# Reading a nanobody's interface with an Exo70 protein

The surface covered by this nanobody was a helical patch on an exocyst subunit Exo70 family protein from the IRL clade of legumes. It offered hydrophobic side chains alongside acidic ones.

Target sequence, possibly a single domain: MNYQRNSWNKVLEFMKLDNNASMQPNEEANSMKDKLKSFNKLFGKICRVQSSWFIVDKHLKREIITSIVKLLLPAYAKFIRRFQRVLQFGKNADKYIKYEMEDIATGLDDLFQGSSKSD

Starting nanobody: QVQLVESGGGLVQAGDSLRLSCAASGRTSSLKLMAWFRQAPGKEREFVAAINLSDGSTYYADSVRGRFTISKDNAKNTVNLRMNSLKSEDTAIYYCAALRFSLRIPEFMIYAANYWGQGTQVTVSS

Predicted complex (target, then binder):
Amino acid sequence: MNYQRNSWNKVLEFMKLDNNASMQPNEEANSMKDKLKSFNKLFGKICRVQSSWFIVDKHLKREIITSIVKLLLPAYAKFIRRFQRVLQFGKNADKYIKYEMEDIATGLDDLFQGSSKSD
Amino acid sequence: QVQLVESGGGLVQAGDSLRLSCAASGRTSSLKLMAWFRQAPGKEREFVAAINLSDGSTYYADSVRGRFTISKDNAKNTVNLRMNSLKSEDTAIYYCAALRFSLRIPEFMIYAANYWGQGTQVTVSS
Repeated sequence: MNYQRNSWNKVLEFMKLDNNASMQPNEEANSMKDKLKSFNKLFGKICRVQSSWFIVDKHLKREIITSIVKLLLPAYAKFIRRFQRVLQFGKNADKYIKYEMEDIATGLDDLFQGSSKSD
Repeated sequence: QVQLVESGGGLVQAGDSLRLSCAASGRTSSLKLMAWFRQAPGKEREFVAAINLSDGSTYYADSVRGRFTISKDNAKNTVNLRMNSLKSEDTAIYYCAALRFSLRIPEFMIYAANYWGQGTQVTVSS
């Protein structure tokens, strides 16, 4: 539990929104691009690694995944909405957005399944 | 672009049976998963049952397993929940939800569902 918490806390930290109104639009855009790049790399890595792990206890597995889903899905949705607004929607924002909400949800849904189909 | 309409709720006695229906209209070809959730007064909305529209796989919360049956009517884009052996604890507003992708753990739909119905009240008196 604590190991999963520490890994996912870092992912969640990238998705935190800074409501500091003093940030210039250009500075906010660059900060969000950096956070999103870091998120994409770490989320993908953790999902790949933890999908190969296997938790036999179905109730424990579901409880762990649910705790992550409750925090990450809303945070990601809020981040992406703000990101698209800051970059004024369109291709500029889309080239940084690697994961749709479906990808986030299915990635979390696949955790701890013992998947061997890597790459 | 999808509307979900629940029907079949009502007041029944403990031990009775009831059938809920959820009719989907609009761009329904994109739907992959449909589910029932319920919310009792003062409680959070909780998962009841789900069905994968592509392969027909069904999922149930532990509290309803063996008593409730979810099914789909392929011709009508309608999902039904047959509720047998009703208990006072089943009293709630029942909501239909739909999702444009599949999940192994359909409880996650509460965080990511694309569409929700308005709900239908089920009241089980003892």

The binder met this patch through its CDR3 loop. Binder F108 and Y111 lay across target I65, T66, V69, K70 and L73, while binder R104 paired with target D109 and D110. Numbering is sequential along each chain, not an antibody scheme.

All structures and outcomes here were computed, not measured. Each variant made replacements in the binder and was compared with the baseline, the best design up to that point.

## 1. L103Y, R104M and Y111E

Together, L103Y, R104M and Y111E were predicted to impair binding severely. No reliable complex emerged. Methionine could not reproduce binder R104's salt bridges, and glutamate put charge where a ring had covered target V69 and L73. Either could have contributed, as could the bulkier Y103.

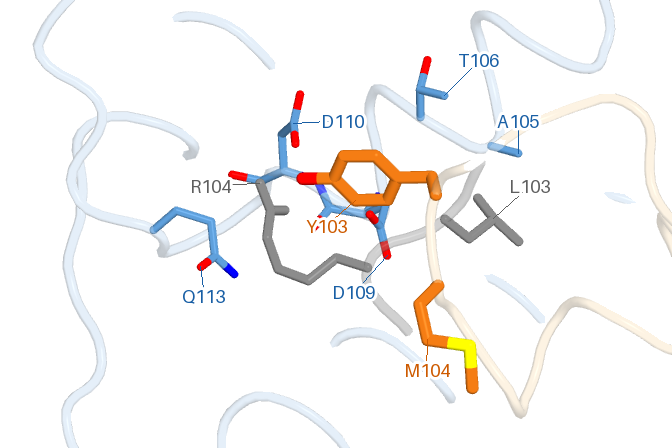
L103Y and R104M overlaid on the earlier pose near target A105, D109 and D110, with old side chains gray, new ones orange and target residues blue. Throughout, dashed lines are the polar contacts of just the one model drawn; the discussion ignores those that don't recur across predictions.

## 2. Y111F

Y111F ranked about level with the baseline and was not kept. The ring still lay against target V69, K70 and L73 and added P74, while binder R100 gained a salt bridge to target E102. The tyrosine hydroxyl appeared dispensable.

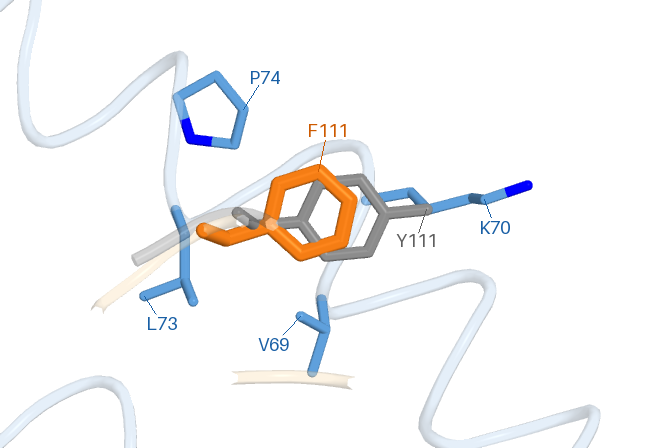
Y111F beside target V69, K70, L73 and P74.

## 3. F101Y

Predicted binding was essentially unchanged by F101Y, so the baseline stood. Tyrosine retained the packing against target E102 and A105 and also reached T106. An added contact did not necessarily bring an advantage.

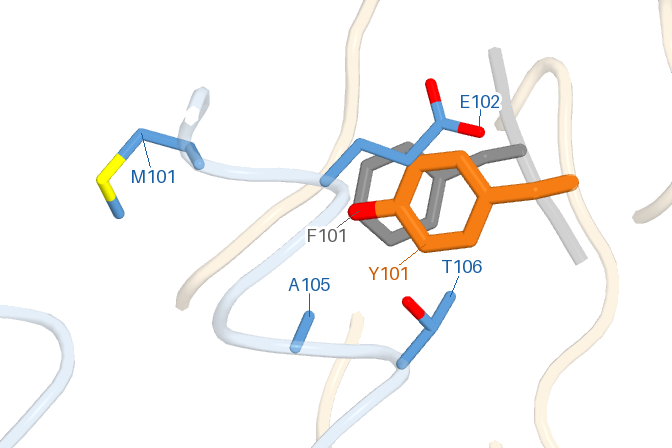
F101Y with target M101, E102, A105 and T106.

## 4. F108W

F108W was expected to enhance affinity greatly and became the baseline. Phenylalanine had touched target I65, T66 and V69. Tryptophan gave up T66 but extended to A105, L108 and D109, suggesting that its larger ring filled the space between the helices better.

Nearby contacts shifted too: binder F101 traded target A105 for M101, and binder L103 lost its packing against the target.

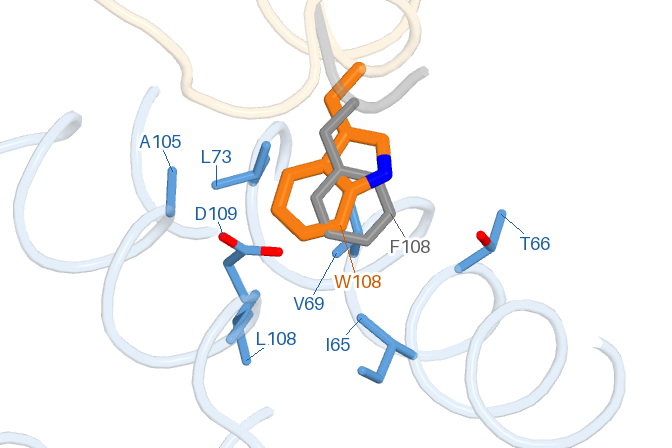
F108W among target I65, T66, V69, A105, L108 and D109.

## 5. S102H, Y111D and A112M

The combination of S102H, Y111D and A112M ranked far worse. Its placement on the target was uncertain. Binder S102 and A112 had only grazed the surface, whereas Y111 had rested on target V69 and K70. Exchanging that ring for a short acid was a plausible cause, though not an isolated one.

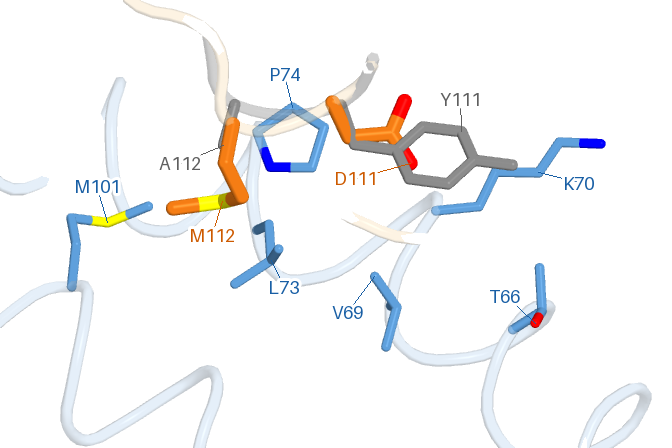
Y111D and A112M overlaid on the earlier pose near target V69, K70, L73 and M101.

## 6. L103P

On its own, L103P was predicted to diminish binding sharply. Both leucine and proline merely brushed target A105, and binder F101 even regained that contact, so the contacts did not explain the loss. Proline's restricted backbone may have strained the loop.

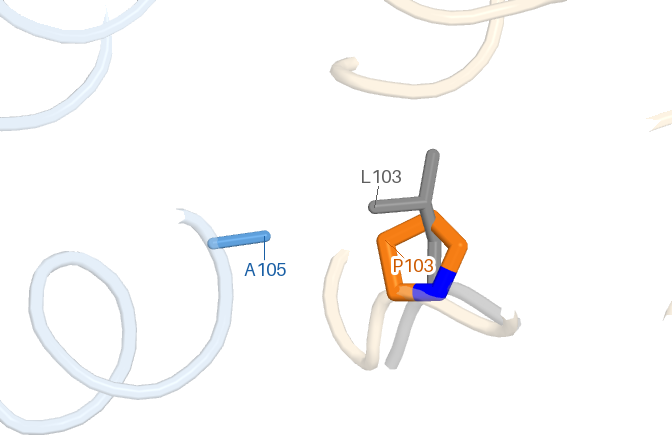
L103P next to target A105.

## 7. S102N, R104H and Y111E

A large reduction in affinity was expected from S102N, R104H and Y111E. The binder had no dependable docked position. Histidine, shorter than arginine and mostly neutral, was a poor prospective partner for target D109 and D110, but the ring at binder position 111 disappeared at the same time.

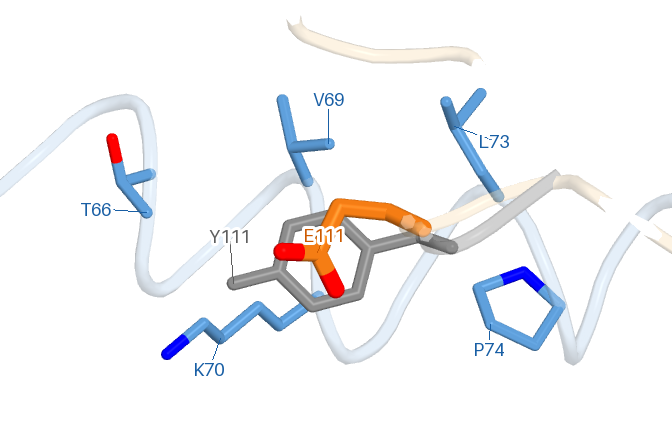
Y111E near target T66, V69, K70 and L73.

## 8. S102K, L103M and R104K

With S102K, L103M and R104K, the design ranked far worse. Binder K102 and M103 made only glancing contact. K104 retained a positive charge, yet lost the salt bridges to target D109 and D110 and just grazed E102. Charge alone apparently did not guarantee the pairing in this altered loop.

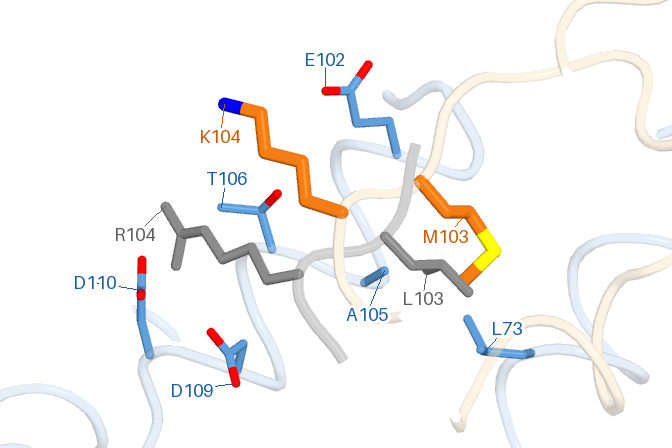
R104K and L103M with target L73, E102, A105, D109 and D110.

## 9. R104S

R104S was predicted to impair binding heavily. Arginine had packed against target T106 and D109 and formed salt bridges with D109 and D110; serine scarcely reached T106. Binder F101 also slipped off target E102. This lone replacement showed that R104 mattered, probably through both reach and charge.

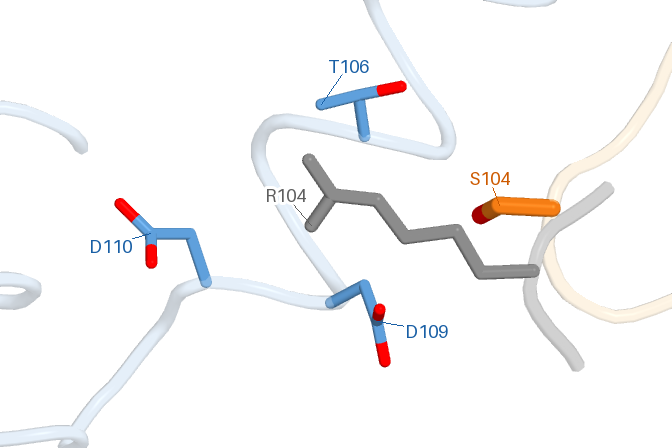
R104S facing target T106, D109 and D110.

## 10. S102R, R104K and W108F

Combining S102R, R104K and W108F was expected to reduce affinity substantially. Binder R102 gained a salt bridge to target E102, but K104 bridged only to D110, and F108 covered just I65 and V69. The new charge pair seemingly could not offset those losses.

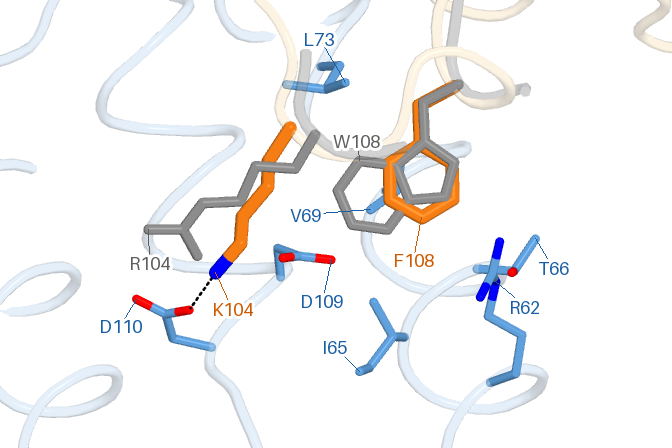
W108F and R104K with target I65, V69, D109 and D110.

## 11. M34V, I105R and N114Q

M34V, I105R and N114Q were together predicted to boost binding, and all were carried into the new baseline. Binder positions 34, in CDR1, and 114 had no steady target contact before or after. R105 preserved isoleucine's packing on target D109 and added a salt bridge to it. That was the likeliest explanation, although indirect effects of the other replacements remained possible.

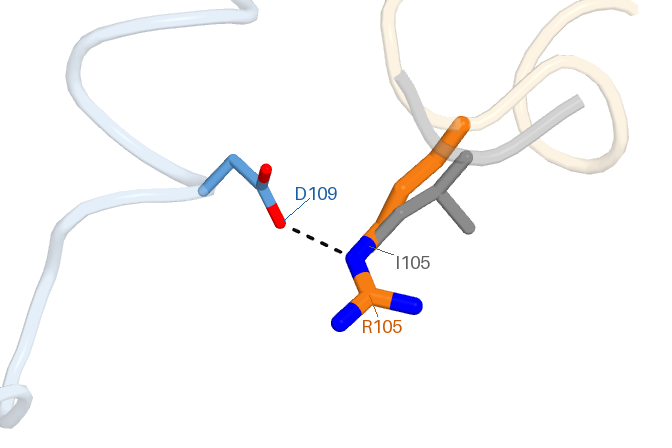
I105R beside target D109.

## 12. P106L

P106L ranked worse than this baseline. Neither side chain held a contact with the target, but binder R105 now lay close to the likewise positive target R62. Proline may have shaped the loop so as to limit that repulsion.

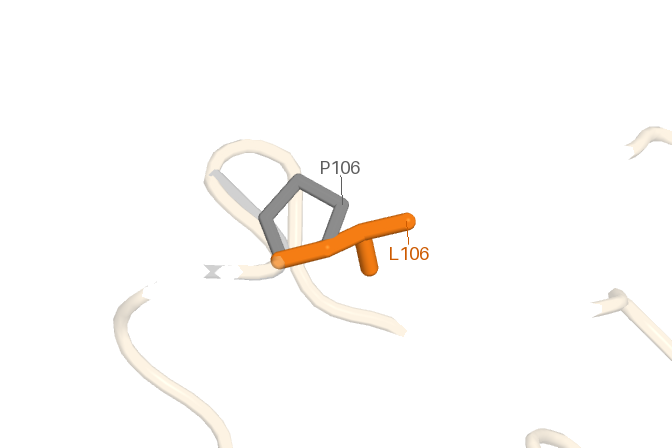
P106L, with no target residue close enough to draw.

## 13. M109F

Binding was predicted to diminish with M109F. Neither methionine nor phenylalanine engaged the target consistently, leaving the result unexplained by contacts. The rigid ring may have fitted less well within the binder itself.

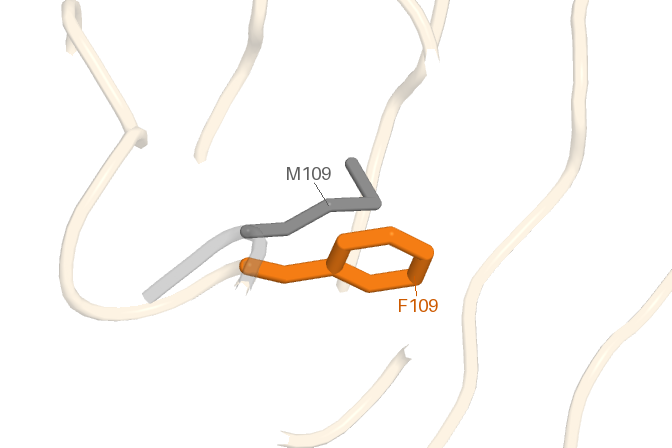
M109F, with no target residue in drawing range.

## 14. S102T, R105I and Y111F

The variant carrying S102T, R105I and Y111F ranked far worse. Binder T102 gained a hydrogen bond to target E102 and F111 added packing on T66, while I105 lost the salt bridge to D109. Since Y111F had been neutral earlier, suspicion fell on the missing arginine, without clearing S102T.

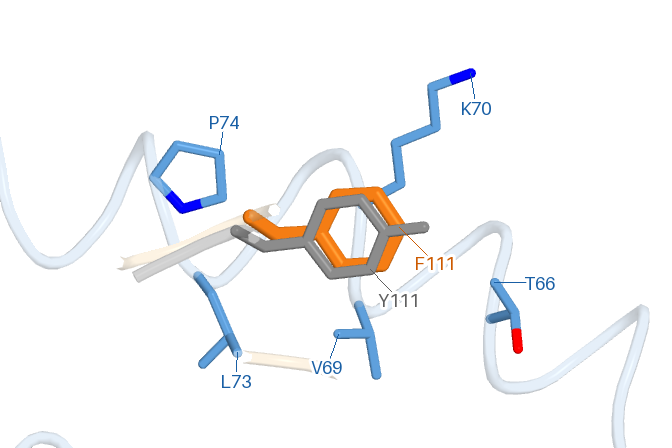
Y111F against target T66, V69 and K70.

## 15. F101D, W108Y and Y111R

F101D, W108Y and Y111R were expected to reduce affinity drastically. No convincing complex was modelled. Aspartate replaced a ring that had lain by acidic target E102, arginine replaced one by basic target K70, and the tryptophan gave way to a smaller ring. Charge repulsion and lost packing were both plausible.

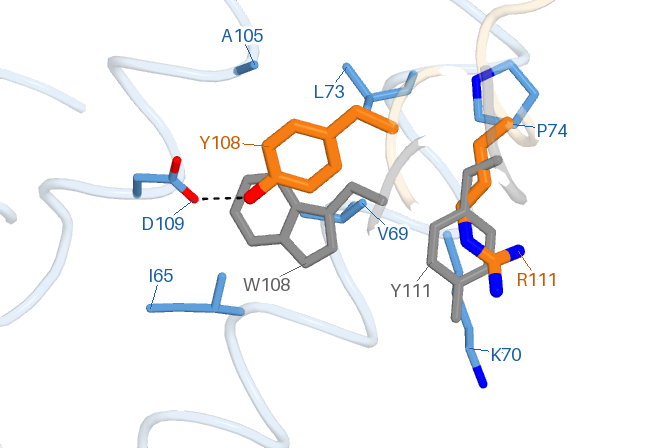
W108Y and Y111R near target I65, V69, K70, L73 and A105.

## 16. S102K, Y111Q and Q114S

Predicted binding was badly impaired by S102K, Y111Q and Q114S. The binder's position could not be established. Of the replaced residues, only Y111 had packed firmly, against target V69 and K70. Glutamine lacked its flat face, hinting that even an uncharged polar substitute fell short.

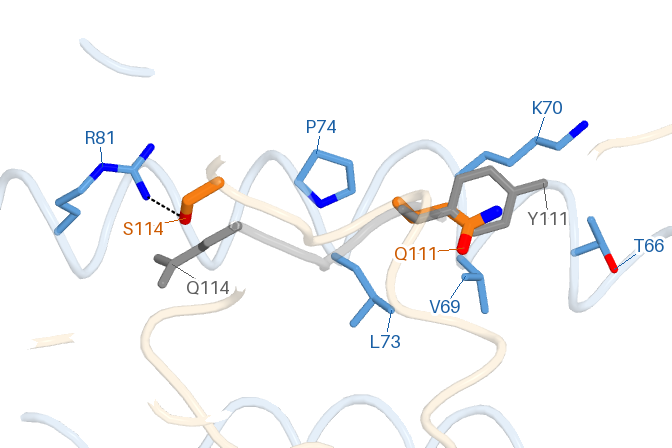
Y111Q and Q114S with target V69, K70, L73 and R81.

## 17. S102R, W108A and Y111T

The set S102R, W108A and Y111T ranked far worse. It yielded no trustworthy binding arrangement. Alanine and threonine were probably too small to cover the surface around target V69 that the rings had shared, though their effects could not be separated from that of R102.

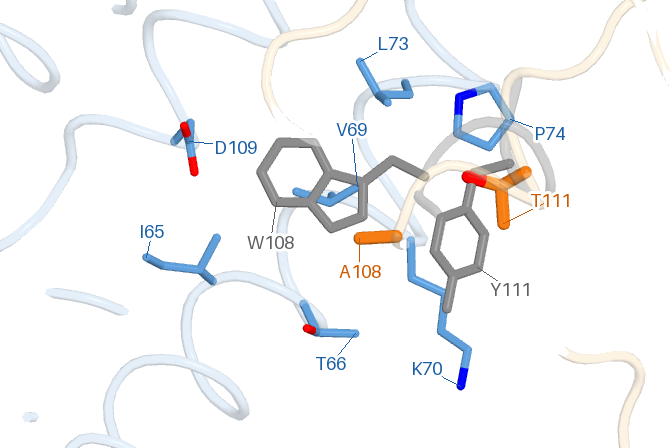
W108A and Y111T overlaid on the earlier pose near target I65, V69, K70 and L73.

## 18. R104E, A112K and Q114M

R104E, A112K and Q114M were predicted to diminish binding steeply. Again the complex was uncertain. Glutamate would face like charges at target D109 and D110, and lysine would bring bulk and charge where binder A112 had fitted against target L73. Binder Q114 had no steady contact to lose.

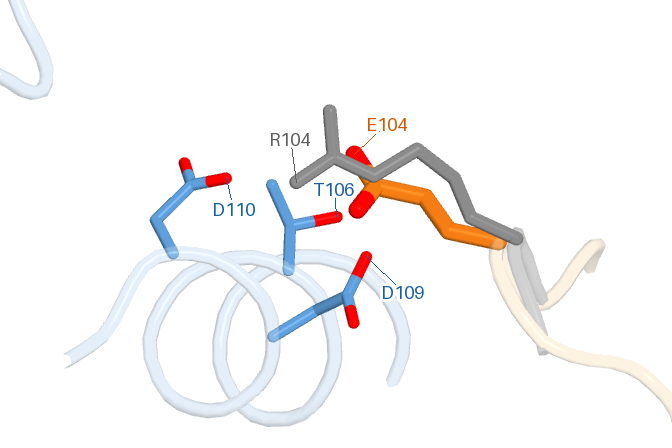
R104E overlaid on the earlier pose beside target T106, D109 and D110.

## What the target favored

The best design was variant 11, carrying M34V, I105R, F108W and N114Q. It ranked far better than the start, and its predicted interface was moderately confident.

Final nanobody: QVQLVESGGGLVQAGDSLRLSCAASGRTSSLKLVAWFRQAPGKEREFVAAINLSDGSTYYADSVRGRFTISKDNAKNTVNLRMNSLKSEDTAIYYCAALRFSLRRPEWMIYAAQYWGQGTQVTVSS

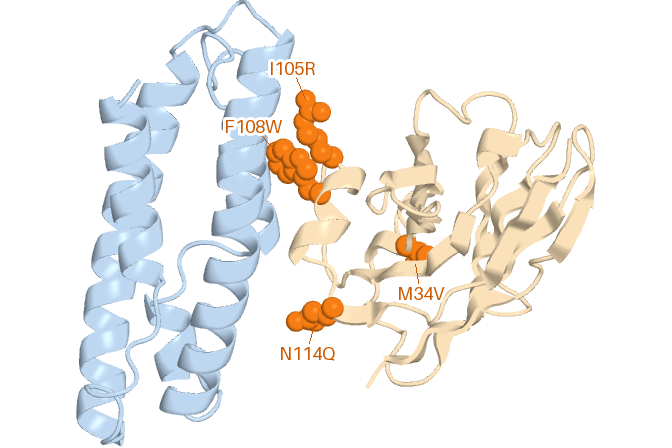
The final complex, with the target pale blue, the binder pale orange and side chains that differ from the start as orange spheres.

The predictions favored tryptophan at binder position 108, spanning target I65, V69, L73, A105, L108 and D109. They also favored aromatic rings at binder 111, over target V69 and K70, and binder 101, by target M101 and E102. Tyrosine and phenylalanine performed alike at each when exchanged singly in the starting design.

Opposite target D109 and D110, the predictions favored arginine at binder 104 and, less certainly, 105. Alanine remained at binder 112 against target L73, though it was never replaced alone.

They argued against shrinking the tryptophan, losing R104, introducing proline at binder 103, and the P106L and M109F replacements, despite those last positions lying outside the contact surface. Polar or charged residues at binder 111 also looked best avoided, although that evidence came entirely from combined replacements.